# Fitting an Antibody to a Site of Mixed Polarity

A site that mixes hydrophobic side chains, carboxylates and exposed backbone poses a chemical problem: a binder must cover the nonpolar surface without depriving polar groups of partners. Here that site belongs to a nuclear transport factor 2 family protein from Brochothrix thermosphacta, and the binder is an antibody Fv. All structures and outcomes come from computational predictions assessed at the interface, not from measurement.

Target: MTIQLPDSVRNYFQASNTYESDILLDCFVEDAIFDDIGTIYTGRVAIKNHLVQENNDLNTHTSILKGVKVKDDYLVTAKVSGDFAGSPINFNFLFTTKNEKISKIKISLVD

Starting design: VH: EVQLVESGGGLVQPGGSLRLSCAASGFTFSDYIMHWVRQAPGKGLEWVAYIFARVGNTSYADSVKGRFTISADTSKNTAYLQMNSLRAEDTAVYYCARQFTVMNSTLDYWGQGTLVTVSS VL: DIQMTQSPSSLSASVGDRVTITCRASQSIKSLLAWYQQKPGKAPKLLIYSASNLQSGVPSRFSGSRSGTDFTLTISSLQPEDFATYYCQQSKSSPYTFGQGTKVEIK

Co-folded model of the target and the binder:
Amino acid sequence: MTIQLPDSVRNYFQASNTYESDILLDCFVEDAIFDDIGTIYTGRVAIKNHLVQENNDLNTHTSILKGVKVKDDYLVTAKVSGDFAGSPINFNFLFTTKNEKISKIKISLVD
Amino acid sequence: EVQLVESGGGLVQPGGSLRLSCAASGFTFSDYIMHWVRQAPGKGLEWVAYIFARVGNTSYADSVKGRFTISADTSKNTAYLQMNSLRAEDTAVYYCARQFTVMNSTLDYWGQGTLVTVSS
Amino acid sequence: DIQMTQSPSSLSASVGDRVTITCRASQSIKSLLAWYQQKPGKAPKLLIYSASNLQSGVPSRFSGSRSGTDFTLTISSLQPEDFATYYCQQSKSSPYTFGQGTKVEIK
């Protein structure tokens, strides 16, 4: 059963595949937190710069497998493929939103 | 603290076999890709192989393909390199190293190395 | 396979000198290039990842840059502890090839 994801979360995944930095930047609140398996990026500019560099360096593609609401957060499981040793791999993305924009993402490996 | 400790090196005749071990501690072993890199005496670094134990992905340098097998035992936090049909040119210090992240193949922690000598 | 051509193979320098080491990839590796330092009898140590990002605990006198397929490691003011061999490695795709190394010696 597919849940409705917020526009900011859907736009995040779309921009992840088109590498559109302006759309990606607009997905986040100014002081957003990105936790990439323990590496913390603070502020939407730092997050955008990291994501755009990583996506372009690795020719990444991200496919949503499922999304569920967990309390006030959105847990999205997605497959990421690209030019990296672990490809393809499934990640869990836990999104917290504020004012209809992303305030936090926590990424973890799927158990 | 992250620690990697190699063992199993020694003297072996051409055509022989050795198994190297890399005991890991200080991190969640199954979240990381582990590599072997070797260095012949007085020479540069040569990448040998990697394993991502979580999914079973492996890759090998052409110079060792078919002769070496990388494996891991996540219950022991240990990576292995089984080296068969050894040749004189396999003489080197063998390092294990941890990959920085799943998406970045930079090697951020290295063991001390174990010496393998292949000689008649 | 991606070949990494590193230059010079050795250099002599004095404490306080600015040192530049270069590495060229045989094809695009984008920014996926690491620099390592190795002292005699020791394992390599990561200095720089993704061409220009300084690893935690590495002194700020080390920096990395990229121009196309050309990559540069710079030591702004050489210290006695910086006499070592330096290697680049492409981190784009297996086989993850290294440059041949640059030995930095005291003059």

Antibody residues are marked HC (heavy chain) or LC (light chain) and numbered sequentially along each chain. Unmarked residues are the target's. Each variant is built on the best design so far, called the working design.

## Variant 1

The edits are HC Val55→Phe + HC Phe100→Leu. The valine, in CDR-H2, grazes Ile89; the phenylalanine, in CDR-H3, has no consistent contact. Of the two designs, the better predicted binder is the variant, which becomes the working design. HC Phe55 packs against Ile89 and Leu109, while HC Leu100 makes no lasting contact. Broader hydrophobic coverage plausibly helps, though neither edit is tested alone.

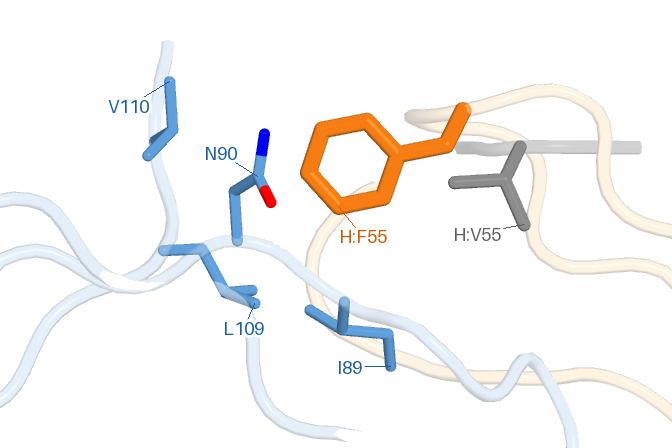
HC Val55→Phe near Ile89, Asn90, Leu109 and Val110, with the old side chain gray, the new one orange and target residues blue. The close-ups each come from a single predicted structure, whose polar contacts are dashed; the text goes by what most predictions agree on, which may be fewer bonds.

## Variant 2

This variant combines HC Asp31→Lys + HC Met103→Ile + LC Ser31→Thr + LC Tyr96→Pro. The original residues touch, respectively, Leu109; Glu54, Leu58, Phe84 and Phe91; Asp57, lightly; and Ala85. With these edits in place, predicted binding falls sharply. No reliable pose emerges, so contacts cannot identify the cause.

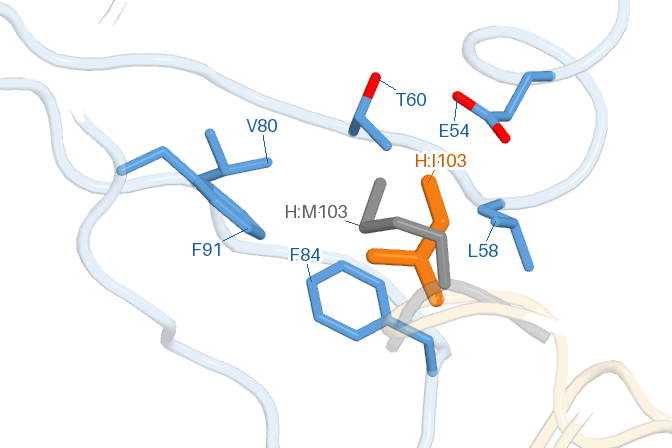
HC Met103→Ile with Glu54, Leu58, Thr60, Val80, Phe84 and Phe91.

## Variant 3

Next comes HC Tyr50→Arg + HC Arg54→Gly + LC Leu32→Ile + LC Tyr96→Ser. Both tyrosines pack and hydrogen-bond at the Ala85–Gly86 loop, and the leucine covers Asp57 and Leu58. HC Arg54, in CDR-H2, packs against Leu109, hydrogen-bonds to the Val110 backbone and forms a salt bridge with Asp111.

According to the prediction, the variant binds far worse than the working design. The pose shifts, and the replacements retain little beyond packing on Asp57. Weakening several attachment points together is the likely cause.

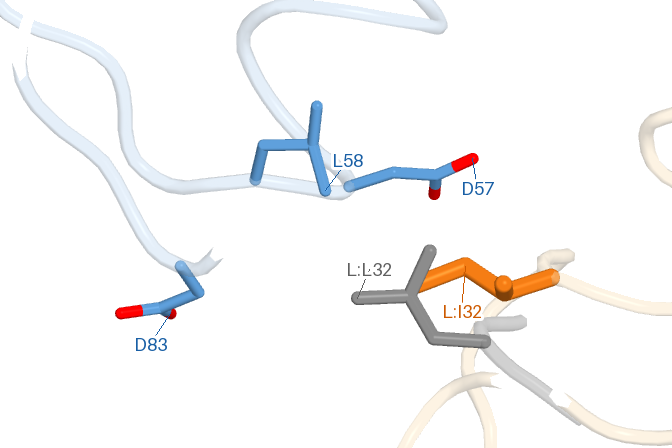
LC Leu32→Ile beside Asp57, Leu58 and Asp83.

## Variant 4

In HC Asp31→Tyr + HC Phe52→Leu, both original residues touch Leu109, and the phenylalanine also meets Ile89. With this pair, the modeled association seems to deteriorate. HC Tyr31 keeps its contact, but HC Leu52 reaches only Ile89, suggesting that the smaller side chain covers this hydrophobic patch less well.

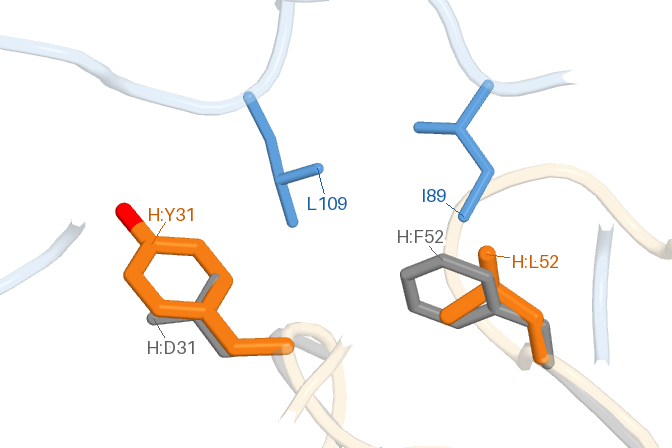
HC Phe52→Leu and HC Asp31→Tyr beside Ile89 and Leu109.

## Variant 5

HC Asp31→Thr + HC Arg54→Ile replaces two residues resting on Leu109, the arginine also engaging Val110 and Asp111. When the pair is modeled, the complex is destabilized. HC Thr31 still packs, but HC Ile54 only brushes Leu109 and Asp111. Isoleucine offers neither charge nor a side-chain hydrogen-bond donor, which probably contributes.

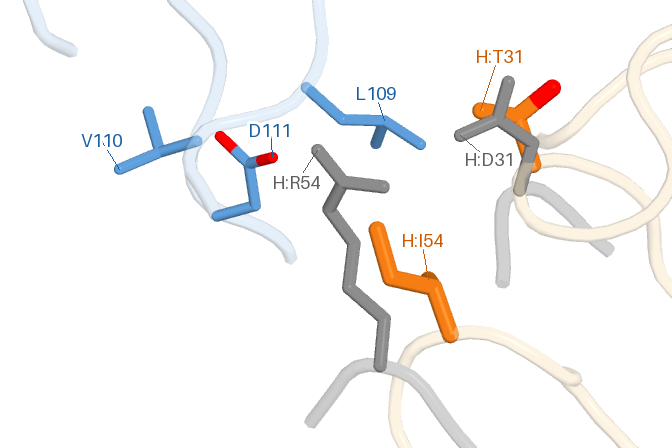
HC Arg54→Ile and HC Asp31→Thr with Leu109, Val110 and Asp111.

## Variant 6

The edits are HC Arg54→Tyr + HC Ser105→Met + LC Ser31→Lys + LC Leu32→Ile. Besides the arginine, they replace an HC serine bonded to the Ala85 backbone and two CDR-L1 residues at Asp57. Versus the working design, this variant is predicted to be much the weaker binder. Its pose is too uncertain to explain the loss.

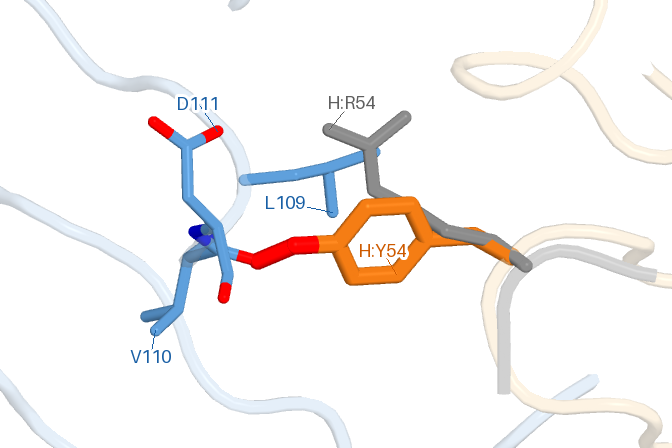
HC Arg54→Tyr near Leu109, Val110 and Asp111.

## Variant 7

This variant carries HC Ile33→Thr + HC Tyr50→Thr + HC Ser105→Ile + LC Leu32→Tyr. All three original HC residues contact Ala85, and the leucine touches Asp57 and Leu58. Of the two designs, the working design is by far the better predicted binder. LC Tyr32 preserves both contacts, but all three HC replacements disengage, pointing to lost support around Ala85.

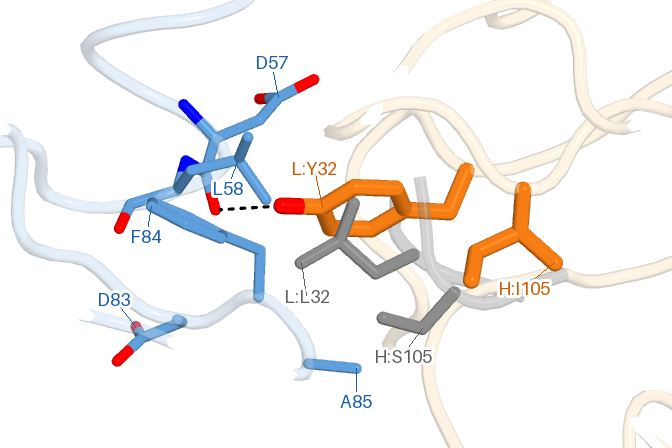
LC Leu32→Tyr and HC Ser105→Ile with Asp57, Leu58, Asp83, Phe84 and Ala85.

## Variant 8

HC Phe52→Leu + HC Arg54→Asn alters two CDR-H2 residues that together span Ile89 and Leu109 through Asp111. With both in place, computed binding falls steeply. HC Leu52 keeps only Ile89, and HC Asn54 merely skims Val110. The short, neutral amide apparently cannot replace arginine's reach and charge, and neither residue now covers Leu109.

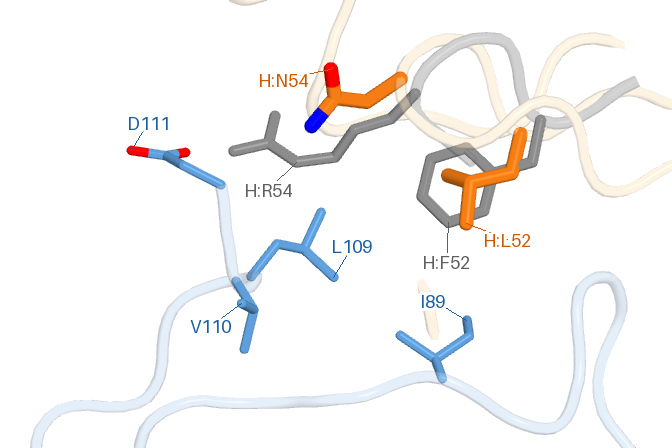
HC Arg54→Asn and HC Phe52→Leu with Ile89, Leu109, Val110 and Asp111.

## Variant 9

The edits are HC Asp31→Glu + HC Asn57→Asp + LC Leu32→Ile + LC Lys92→Leu. The originals respectively touch Leu109, hydrogen-bond to Gly86, cover Asp57 and Leu58, and pair with Asp83. According to the prediction, the variant binds far worse. HC Glu31 moves to Ile37, while the Gly86 bond, Leu58 contact and Asp83 salt bridge disappear. Making the binder more negative may also suit this acidic site poorly.

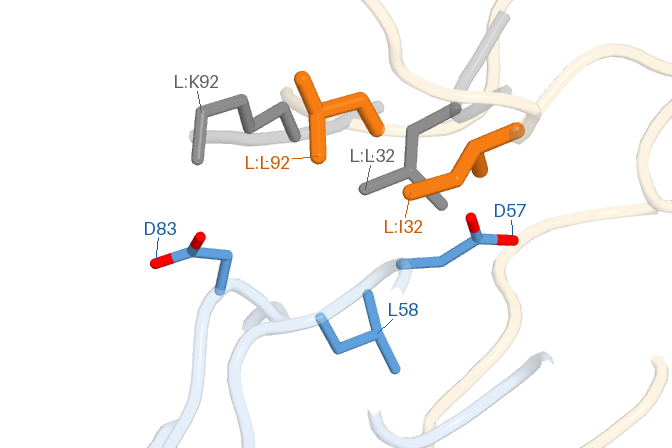
LC Leu32→Ile and LC Lys92→Leu near Asp57, Leu58 and Asp83.

## Variant 10

LC Ser31→Gly removes a CDR-L1 side chain that only grazes Asp57. With this edit, the predicted association seems to hold, and the working design is retained. Glycine makes similarly faint contact, so the hydroxyl appears to contribute little here.

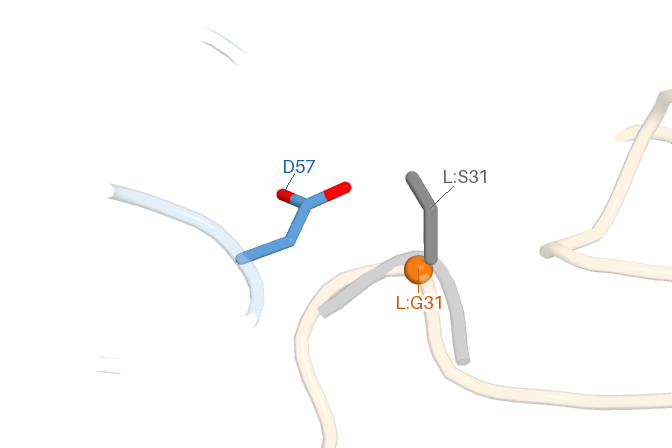
LC Ser31→Gly beside Asp57.

## Variant 11

HC Tyr50→Leu + HC Arg54→Pro replaces the residues hydrogen-bonded to the Gly86 and Val110 backbones. When these edits are modeled, the complex is destabilized. Neither replacement holds a contact, and neither side chain can donate a hydrogen bond. New contacts elsewhere, including one with Val80, apparently do not compensate.

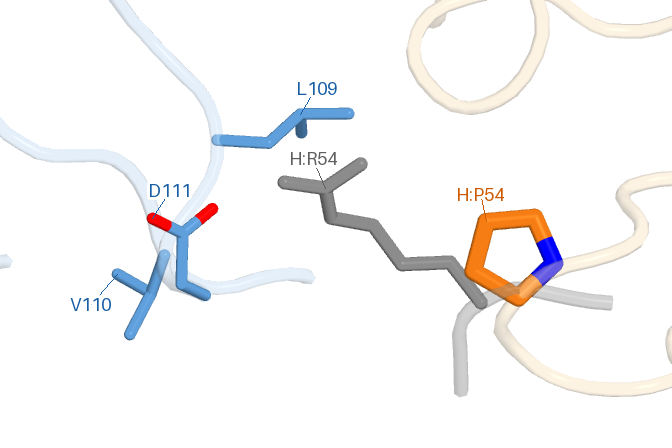
HC Arg54→Pro with Leu109, Val110 and Asp111.

## Variant 12

In HC Ile33→Glu + HC Ser105→Asn, the isoleucine packs against Ala85 and the serine bonds to its backbone. Versus the working design, the variant is expected to bind much more weakly. HC Glu33 scarcely reaches Ala85, and HC Asn105 disengages. A carboxylate is probably a poor neighbor for alanine's methyl group, though the lost hydrogen bond may also matter.

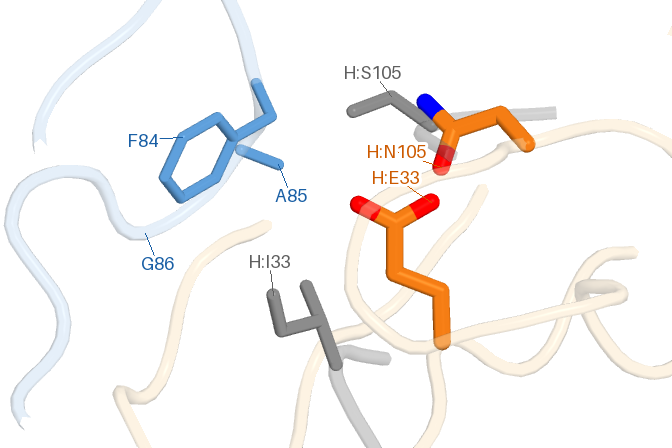
HC Ile33→Glu and HC Ser105→Asn beside Phe84, Ala85 and Gly86.

## Variant 13

The combination is HC Ile33→Leu + HC Tyr50→Lys + LC Leu32→Ala + LC Tyr96→Asn. The isoleucine and both tyrosines contact Ala85; the leucine covers Asp57 and Leu58. Of the two designs, the prediction strongly favors the working design. All four positions are left with faint contact or none. Even HC Leu33 misses Ala85, suggesting that fit matters as well as hydrophobicity.

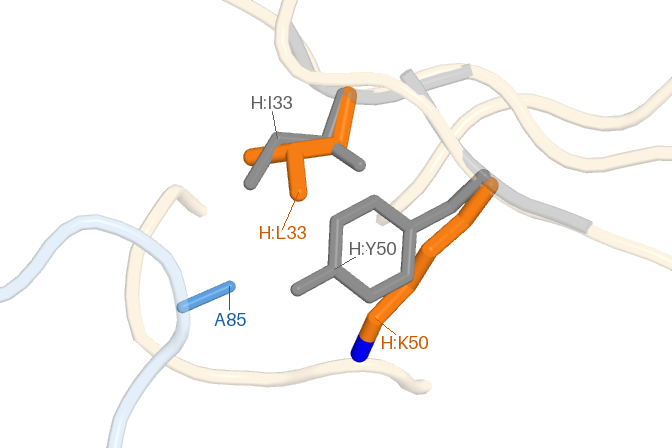
HC Tyr50→Lys and HC Ile33→Leu near Ala85, with the old binder superimposed on the new pose.

## Variant 14

HC Ile33→Phe changes a single CDR-H1 residue that packs against Ala85. With it in place, predicted binding rises, and the variant becomes the working design. The ring keeps the Ala85 contact. Elsewhere, HC Met103 gains Val80 and HC Asp31 gains Ile37, while HC Tyr50 releases Gly86 and HC Phe52 releases Ile89. The gain belongs to this edit, perhaps because a broad, flat face covers alanine better.

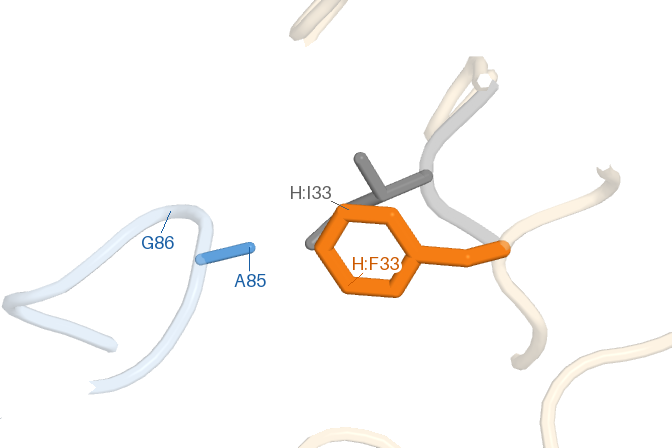
HC Ile33→Phe with Ala85 and Gly86.

## Variant 15

The edits are HC Tyr32→Phe + HC Phe55→Ile + HC Asn57→Leu + LC Asn53→Tyr. The HC residues lightly touch Ile37, Ile89 and Val110, and Gly86, respectively. LC Asn53, in CDR-L2, hydrogen-bonds to Gln53. According to the prediction, the variant binds better, and it becomes the working design.

HC Phe32 packs against Ile37 and HC Leu57 against Ala85, while HC Ile55 only brushes Gly86. LC Tyr53 packs against Tyr41 and His50 and bonds to the His50 backbone, and LC Tyr49 gains a hydrogen bond to Tyr41. The broader interface probably helps, but no edit can be credited individually.

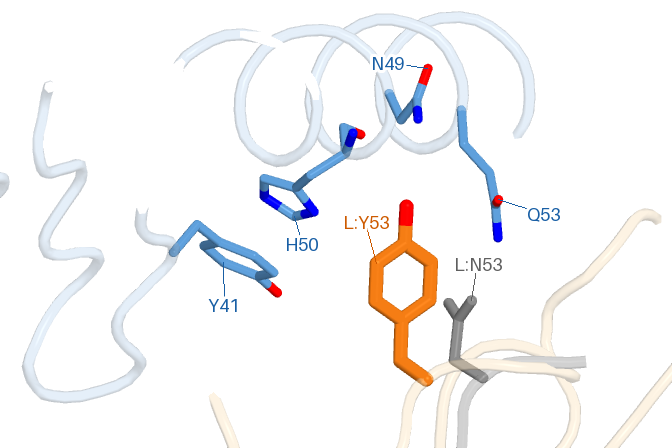
LC Asn53→Tyr among Tyr41, Asn49, His50 and Gln53.

## Variant 16

This variant carries HC Leu100→Ile + HC Val102→Asn + LC Tyr53→Phe + LC Lys92→Tyr. The valine packs against Phe91 and Leu109, and the tyrosine engages Tyr41 and His50. The leucine and lysine only graze Thr39 and Asp83, respectively.

With these edits, the modeled association seems to deteriorate. HC Asn102 keeps the valine's neighbors, but an amide is likely costly among them, and HC Met103 loses Phe91. LC Phe53 still packs but lacks the His50 hydrogen bond, another possible cost.

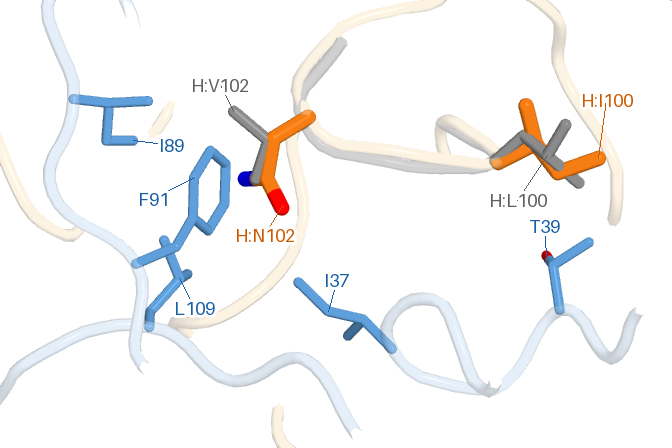
HC Val102→Asn and HC Leu100→Ile with Ile37, Thr39, Ile89, Phe91 and Leu109.

## What the target favors

Variant 15 is the best design overall, with a confidently modeled interface and much better predicted binding than the start. It carries HC Tyr32→Phe + HC Ile33→Phe + HC Val55→Ile + HC Asn57→Leu + HC Phe100→Leu + LC Asn53→Tyr.

Final design: VH: EVQLVESGGGLVQPGGSLRLSCAASGFTFSDFFMHWVRQAPGKGLEWVAYIFARIGLTSYADSVKGRFTISADTSKNTAYLQMNSLRAEDTAVYYCARQLTVMNSTLDYWGQGTLVTVSS VL: DIQMTQSPSSLSASVGDRVTITCRASQSIKSLLAWYQQKPGKAPKLLIYSASYLQSGVPSRFSGSRSGTDFTLTISSLQPEDFATYYCQQSKSSPYTFGQGTKVEIK

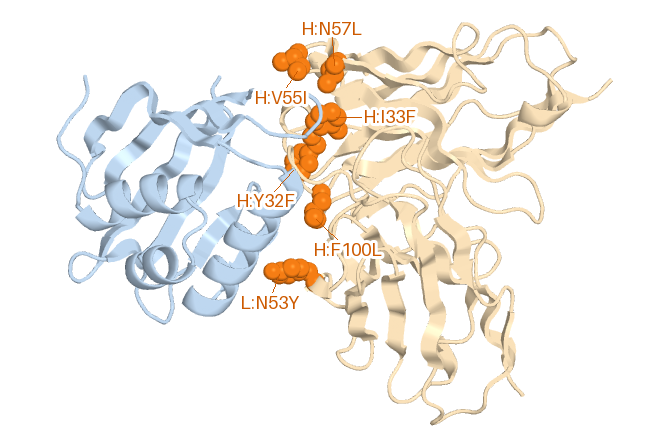
The final complex, with the target pale blue, the binder pale orange and side chains changed from the start as orange spheres.

The predictions favor nonpolar side chains at HC Val102 and HC Met103, which between them cover Leu58, Val80, Phe84, Phe91 and Leu109. Ala85 favors an aromatic ring at HC 33, the only gain traced to a single edit, with HC Leu57 alongside and HC Phe32 against Ile37.

At the polar margins, the models favor side chains that both pack and hydrogen-bond: HC Arg54 from Leu109 to Asp111, LC Tyr53 at Tyr41 and His50, and LC Lys30, never varied, around Asp57. Every variant replacing HC Arg54 fares worse, although each includes other edits.

The predictions argue against removing that arginine, stripping contacts from the Ala85 loop, or placing charged or polar groups against hydrophobic patches.